# Designing a nanobody against a DUF721 domain-containing protein

The target is a DUF721 domain-containing protein from a Pseudomonadota bacterium.

Target sequence: MALTSIGSILKKIASERNWEERLRVYSVWDCWDEVVGSVIARQAQPKSFKQGCLWVGVSDPMWMHHLQMSKEIIRDNLNTKLGSLLIKDIRFTLSAPGPHKDVASQENSTGPDRK

Starting nanobody, numbered sequentially along the chain: EVQLVESGGGLVQPGGSLRLSCAASGRTSSLNTMAWFRQAPGQEREFVAGIYLSDGSTLYADSVRGRFTNSRDNSKNTLYLQMNSLRAEDTAVYYCAASDGSIRLVLSGAEYYAYWGQGTLVTVSS

The two are predicted to dock like this:
């Protein structure tokens, strides 16, 4: 008898965690501009957030360098604003236009020296 | 949305003193840093002094340490730069800058500042 109650509780917990994770993802986008300020927000925006890793697209290599130097400060302030330690790491990539660029990257040799 | 107005520039003799003011207006509650930068003709803009508004921590460029002092009034809406023992090489247009957001970025990085004043000219000559 009590075993059926345990199964129902686990199912409810799983369902609630799914929508809470979705809200947490949207919260990261919602607070980015407020945390980093208007200058950084114009140059860099979140692209994806999965399993604690926030991927941020950056408009040029000079800004990527500056943001790499500040990534821990940005992470800590985002987590403070979010009210929990959701973000484990922030990774930066140059803002690639949509998926149409994959062929061009292959033709020009992929890798860090492309710049 | 934040406006910065510098004042207090002028002509002063070497060894003299001058006090610059930067009044911030608008949505100043969003600001987290204020700083002074300067630019002499033909030179790159350089950091002079900066302050975190939350706790008053300050940083000075090596070229002005011991001669210049940042301070602010109790409202934290006005930043002052007291400049003592002025030298000819201090001649420049002085700019007030401020950043928004909630993170602490490097004070000396001009690229992190969203708001800039129009500048006030300081000339040090006999």
């Amino acid at each position: 008898m009590a075993l059926t109650s345990i199964g129902s509780i686990l199912k409810k917990i799983a369902s609630e965690r799914n929508w809470e994770e979705r809200l947490r993802v949207y919260s990261v986008w919602d607070c980015w501009d407020e945390v980093v300020g208007s200058v950084i927000a114009r140059q860099a925006q979140p692209k994806s957030f999965k399993q604690g890793c926030l991927w941020v697209g950056v408009s040029d290599p000079m800004w990527m360098h500056h943001l790499q130097m500040s990534k821990e400060i940005i992470r800590d302030n985002l987590n403070t604003k979010l009210g929990s330690l959701l973000i484990k790491d922030i990774r930066f990539t140059l803002s690639a236009p949509g998926p149409h660029k994959d062929v061009a990257s292959q033709e020009n040799s992929t890798g860090p020296d492309r710049k | 949305e934040v406006q910065l107005v510098e004042s207090g520039g002028g002509l002063v003799q070497p060894g003299g003193s001058l006090r610059l003011s930067c009044a911030a207006s608008g949505r100043t509650s969003s600001l987290n840093t204020m700083a002074w930068f300067r630019q002499a003709p033909g030179q790159e803009r350089e950091f002079v002094a900066g302050i975190y508004l939350s706790d008053g921590s300050t940083l000075y460029a090596d070229s002005v340490r011991g001669r210049f002092t940042n301070s602010r009034d109790n409202s934290k809406n006005t930043l002052y730069l007291q400049m003592n023992s002025l030298r000819a090489e201090d001649t420049a247009v002085y700019y007030c800058a401020a950043s928004d957001g909630s993170i602490r970025l490097v004070l000396s990085g001009a690229e992190y500042y969203a708001y800039w004043g129009q500048g006030t000219l300081v000339t040090v000559s006999s």

Nothing here is measured: all structures and effects on binding are a model's predictions.

## Design 1

Mutating the binder from E to L at position 111 and Y to L at position 112 is expected to hurt. Both original residues, in the CDR3 loop, rest against target W63 and H66, and E111 hydrogen-bonds to H66. Leucine offers neither a polar tip nor a ring, which may explain why no reliable pose emerges.

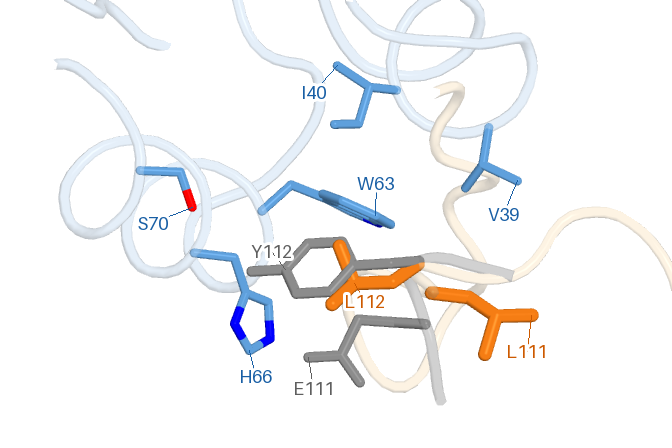
Leucines 111 and 112 overlaid on the incumbent's pose near target W63 and H66, with old side chains gray, new ones orange and target residues blue. The close-ups each come from a single predicted structure, whose polar contacts are dashed; the discussion ignores those that don't recur across predictions.

## Design 2

With I to L at position 103 and E to I at position 111, the design underperforms in silico. Binder I103 nestles against target V35, V36, I74 and N77, where side-chain branching could matter, and I111 cannot keep glutamate's bond to target H66. The new contacts are uncertain.

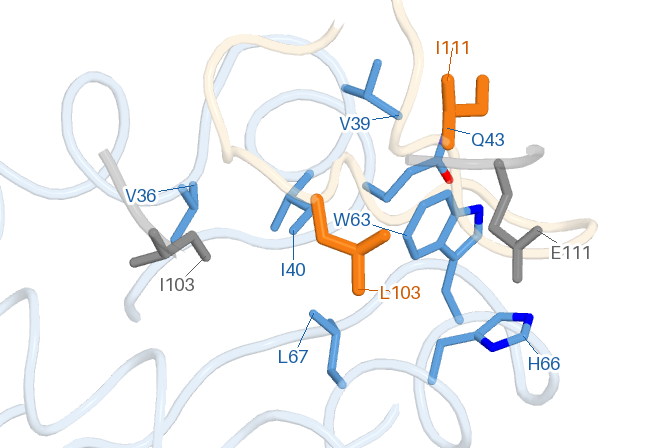
L103 and I111 overlaid on the incumbent's pose, with target V36, W63 and H66.

## Design 3

D to T at position 100 and Y to W at position 113 are expected to hurt. Binder D100 hydrogen-bonds to the backbone and side chain of target S38, while Y113 only grazes target V39. The variant cannot be placed reliably; losing aspartate's bonds is a plausible cause.

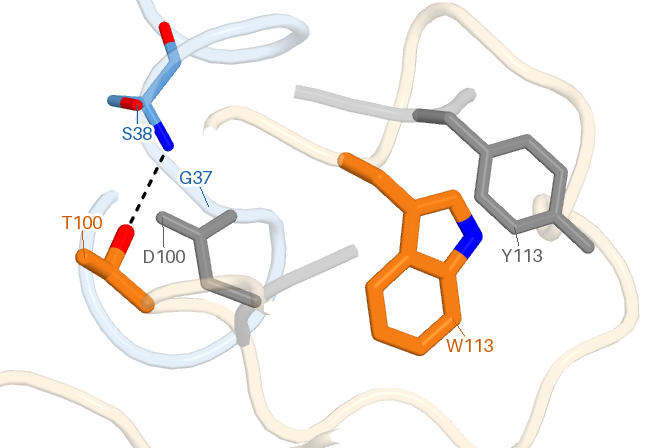
The mutations to T100 and W113, with target G37 and S38.

## Design 4

Combining G to T at position 101, S to G at position 102 and I to R at position 103 underperforms in silico. Binder S102 and I103 both form backbone hydrogen bonds with target V35. Arginine's charge probably suits this largely nonpolar patch poorly, though there is no dependable pose to confirm it.

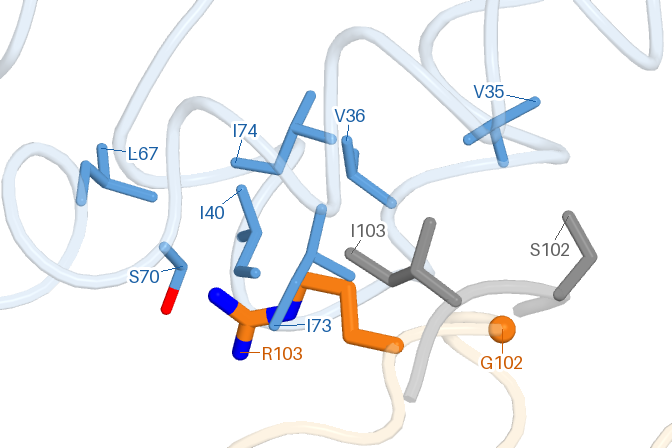
R103 and G102 overlaid on the incumbent's pose, with target V35, V36 and I74.

## Design 5

G to L at position 101 with Y to I at position 112 is expected to hurt. Binder G101 skims target residues E34 to G37, perhaps leaving little room for leucine, and I112 lacks the ring that meets target W63 and H66. The variant's placement is unresolved.

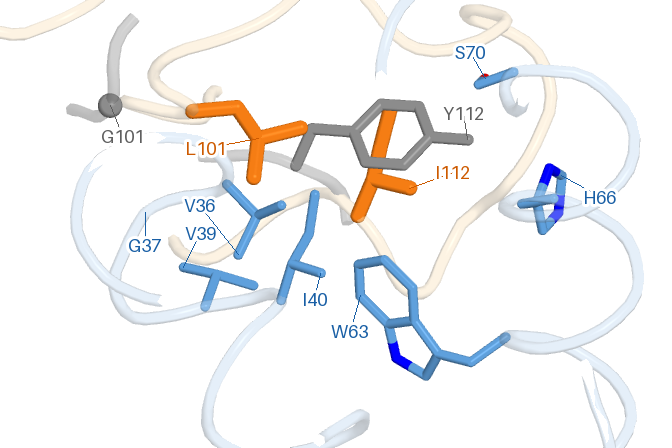
The mutations to I112 and L101, with target G37, W63 and H66.

## Design 6

The pair D to S at position 100 and R to N at position 104 underperforms in silico. Binder R104 only brushes target I73 and N77, so suspicion falls more on losing D100's bonds to target S38. No convincing pose settles the matter.

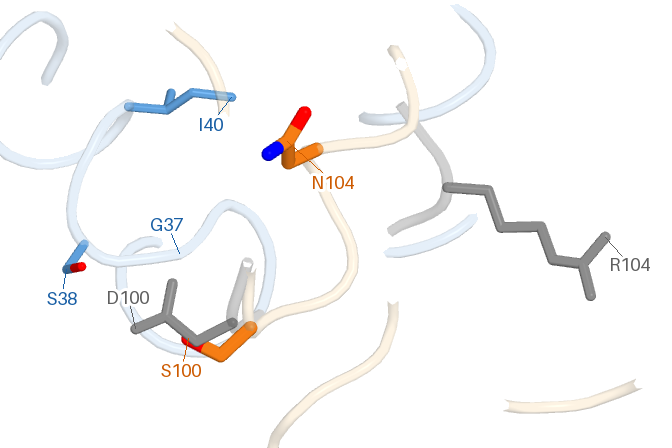
S100 and N104 overlaid on the incumbent's pose, with target G37, S38 and I40.

## Design 7

Together, L to K at position 105, E to D at position 111 and Y to H at position 113 are expected to hurt. Binder L105 leans on target I40, an unpromising neighbor for a charged lysine. With three mutations and no clear pose, that explanation is tentative.

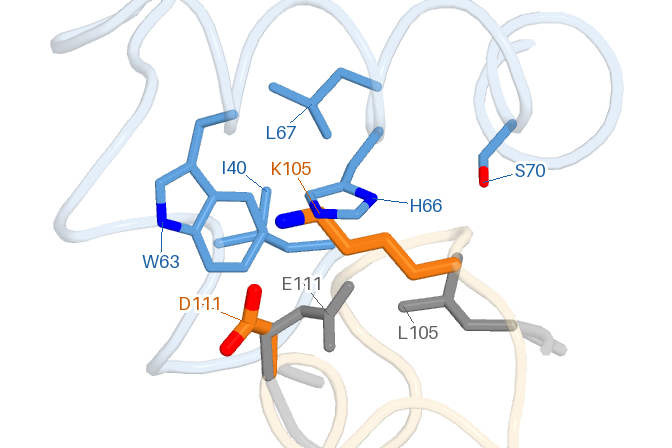
D111 and K105 overlaid on the incumbent's pose, with target I40, W63 and H66.

## Design 8

A design carrying E to D at position 111 and A to I at position 114 underperforms in silico. Its pose is uncertain, but the shorter aspartate may fail to reach target H66, and isoleucine may crowd target S38 and V39, which alanine lightly touches.

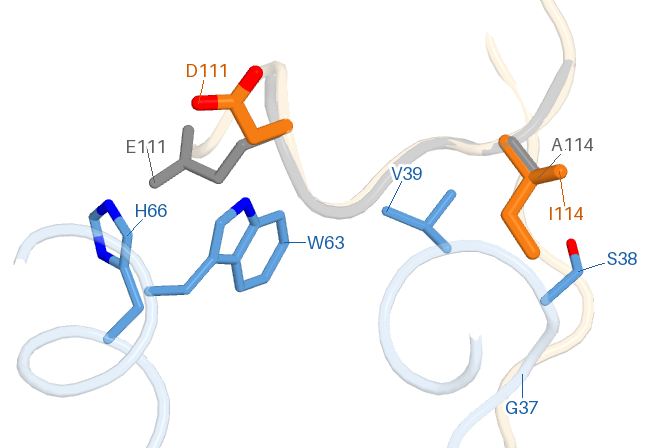
D111 and I114 overlaid on the incumbent's pose, with target S38, V39 and H66.

## Design 9

G to D at position 101, L to V at position 105 and Y to T at position 112 are expected to hurt. No trustworthy complex emerges. The smaller V105 and T112 may cover target I40, W63 and H66 less well, while D101 could bring a like charge near target E34.

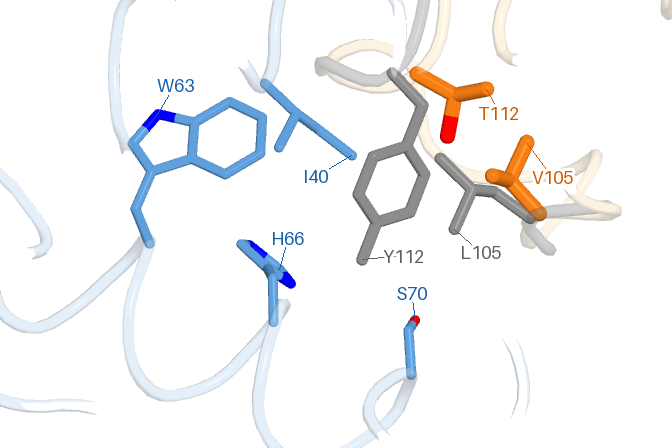
T112 and V105 overlaid on the incumbent's pose, with target I40, W63 and H66.

## Design 10

With V to Q at position 106 and E to Q at position 111, the design outperforms the incumbent, still the starting nanobody, in silico. Binder Q111 stays against target W63 but loses the contacts with H66, and position 106 has no lasting contact before or after. The contacts do not explain the gain. Both mutations carry forward in the new incumbent.

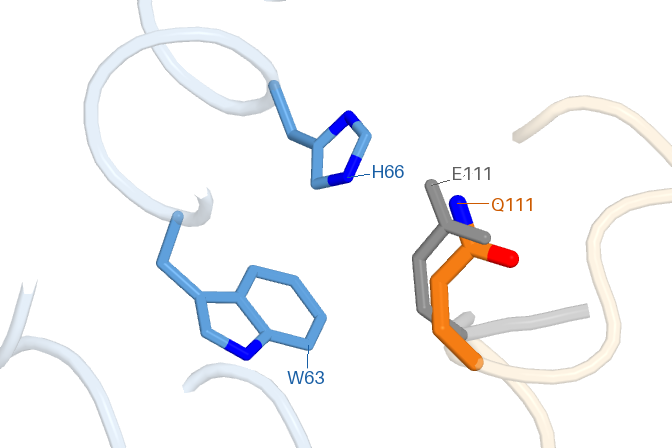
E to Q at position 111, with target W63 and H66.

## Design 11

N to Y at position 32, R to K at position 104 and Q to F at position 111 are expected to hurt greatly. In the incumbent, N32 in CDR1 has no stable partner, R104 grazes target I73, and Q111 meets target W63. The variant has no reliable pose, and the old contacts identify no single culprit.

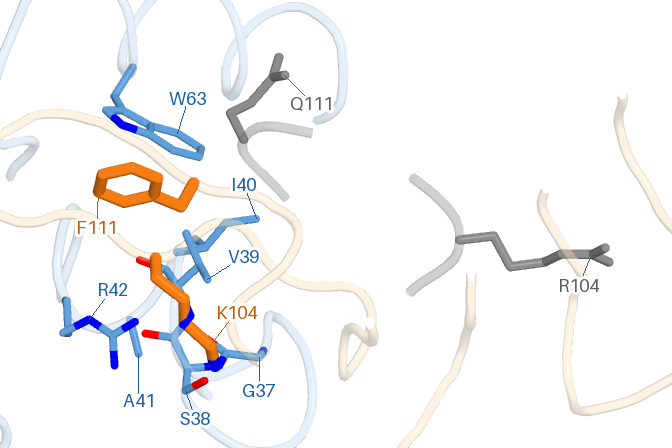
F111 and K104 overlaid on the incumbent's pose, with target V39, I40 and W63.

## Design 12

With S to D at position 102, S to I at position 108 and Q to F at position 111, the design far outperforms the incumbent in silico. Binder D102 keeps serine's backbone hydrogen bonds to target E34 and V35 and adds a salt bridge to K81. Binder I108 reaches target S70, where serine has no steady partner. Binder F111 extends the contact with target W63 to I40 and H66, a nonpolar and aromatic surface suited to a ring.

The pose also shifts. Binder R104 gains a backbone hydrogen bond to target N77, Q106 meets target I73, and Y112 settles against target V36. Meanwhile, D100 loses its packing against target G37, and I103 loses its bond to target V35 and its contact with V36.

No mutation earns sole credit, especially since F111 also appears in design 11. All three carry forward.

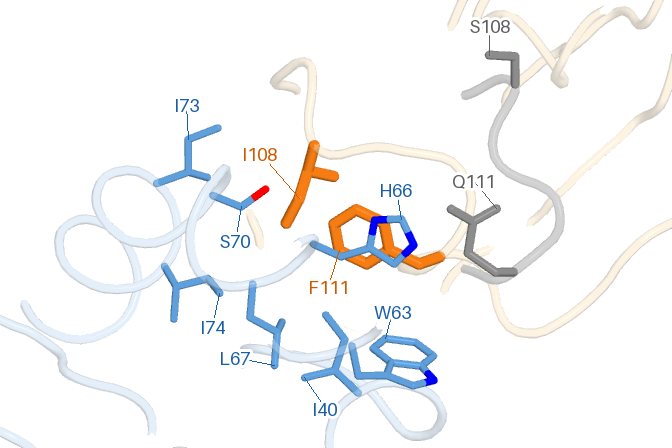
The mutations to F111 and I108, with target I40, W63, H66 and S70.

## Design 13

D to E at position 102 and I to M at position 103 are expected to hurt. Binder M103 regains the backbone bond to target V35 and adds contact with I74. Binder E102 keeps the salt bridge to target K81 but presses against the similarly charged E34. That repulsion may outweigh the added contacts.

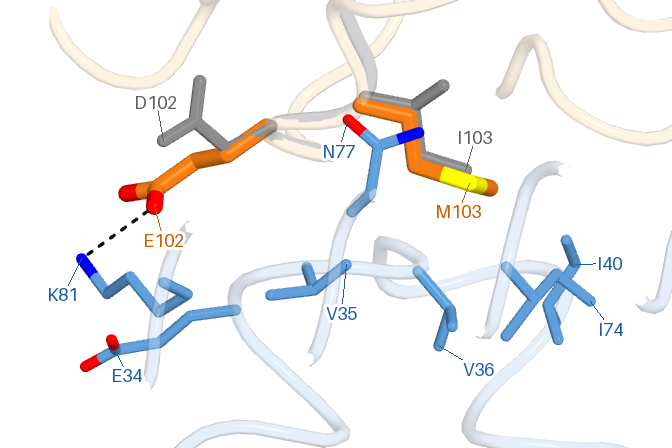
The mutations to M103 and E102, with target E34, V35, I74 and K81.

## Design 14

Pairing D to S at position 100 with Y to R at position 112 underperforms sharply in silico. The variant cannot be positioned with confidence. Serine may not reproduce aspartate's bonds to target S38, and arginine puts a charge where tyrosine covers the target's nonpolar V36.

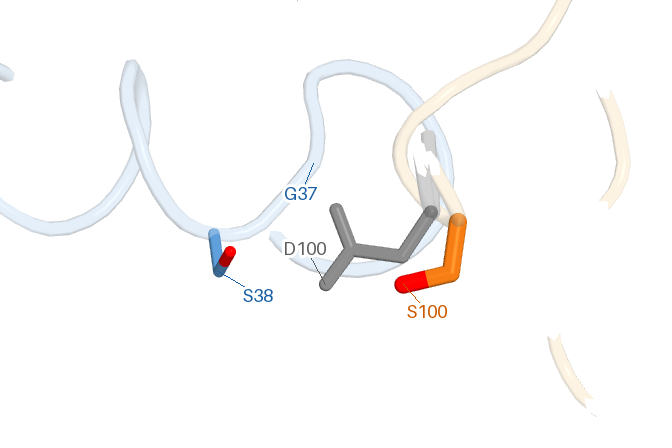
S100 overlaid on the incumbent's pose, with target G37 and S38.

## Design 15

D to R at position 100, R to N at position 104 and Y to F at position 113 are expected to hurt badly. The original residues bond to target S38, bond to N77 and skim V39, respectively. No credible pose results, possibly because arginine replaces the small hydrogen-bond acceptor at position 100 with a long donor.

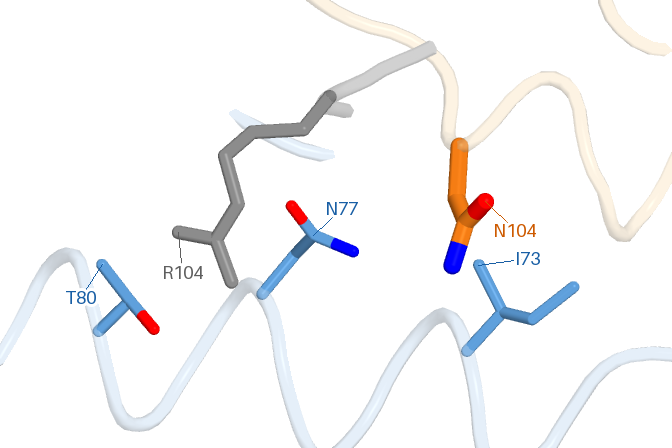
N104 overlaid on the incumbent's pose, with target I73, N77 and T80.

## Design 16

With R to I at position 104 and A to G at position 114, the design underperforms by a wide margin in silico. Binder I104 loses the bond to target N77 and merely brushes V36 and I40; G114 grazes target V39. Binder residues 100, 102 and 103 gain contacts around target V35 and G37, but I108, F111 and Y112 lose target S70, I40 and V36, respectively. The damage appears to spread along the loop.

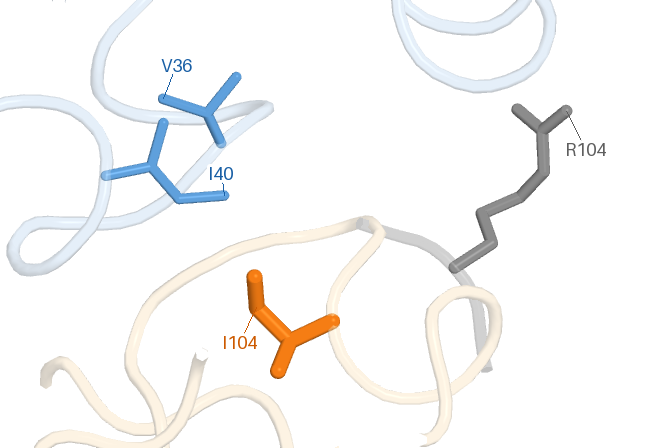
R to I at position 104, with the old binder overlaid on the new pose near target V36 and I40.

## What the target wants

Design 12 is the overall best, far outperforming the start in silico with a moderately confident predicted interface. It carries the new residues D102, Q106, I108 and F111.

Final sequence: EVQLVESGGGLVQPGGSLRLSCAASGRTSSLNTMAWFRQAPGQEREFVAGIYLSDGSTLYADSVRGRFTNSRDNSKNTLYLQMNSLRAEDTAVYYCAASDGDIRLQLIGAFYYAYWGQGTLVTVSS

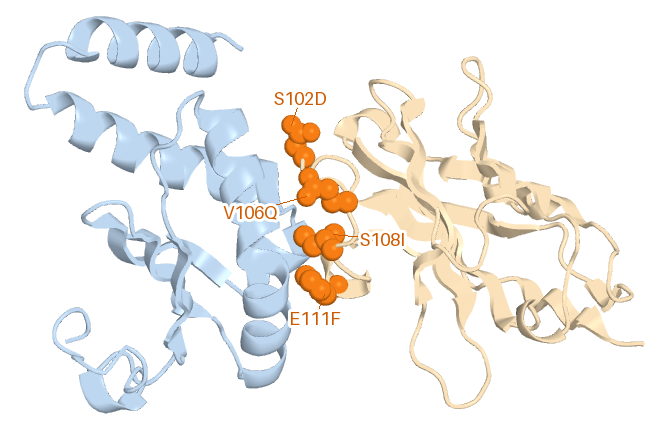
The final complex, with the target pale blue, the binder pale orange and the mutated side chains as orange spheres.

The predictions favor an interface carried by CDR3, with short acidic side chains at two sites: D100 hydrogen-bonding to target S38, and D102 pairing with target K81 while its backbone bonds to E34 and V35. They favor nonpolar or aromatic side chains for packing: I103 against target V35 and N77, I108 against target S70, F111 against target I40, W63 and H66, and Y112 against target V36. The long, polar R104 and Q106 meet target N77 and I73, respectively.

They disfavor replacing binder D100, R104 or Y112, enlarging G101, lengthening the acid at 102, and placing positive charge at 103 or 105. Because every design combines mutations, each of these single-position preferences remains an inference.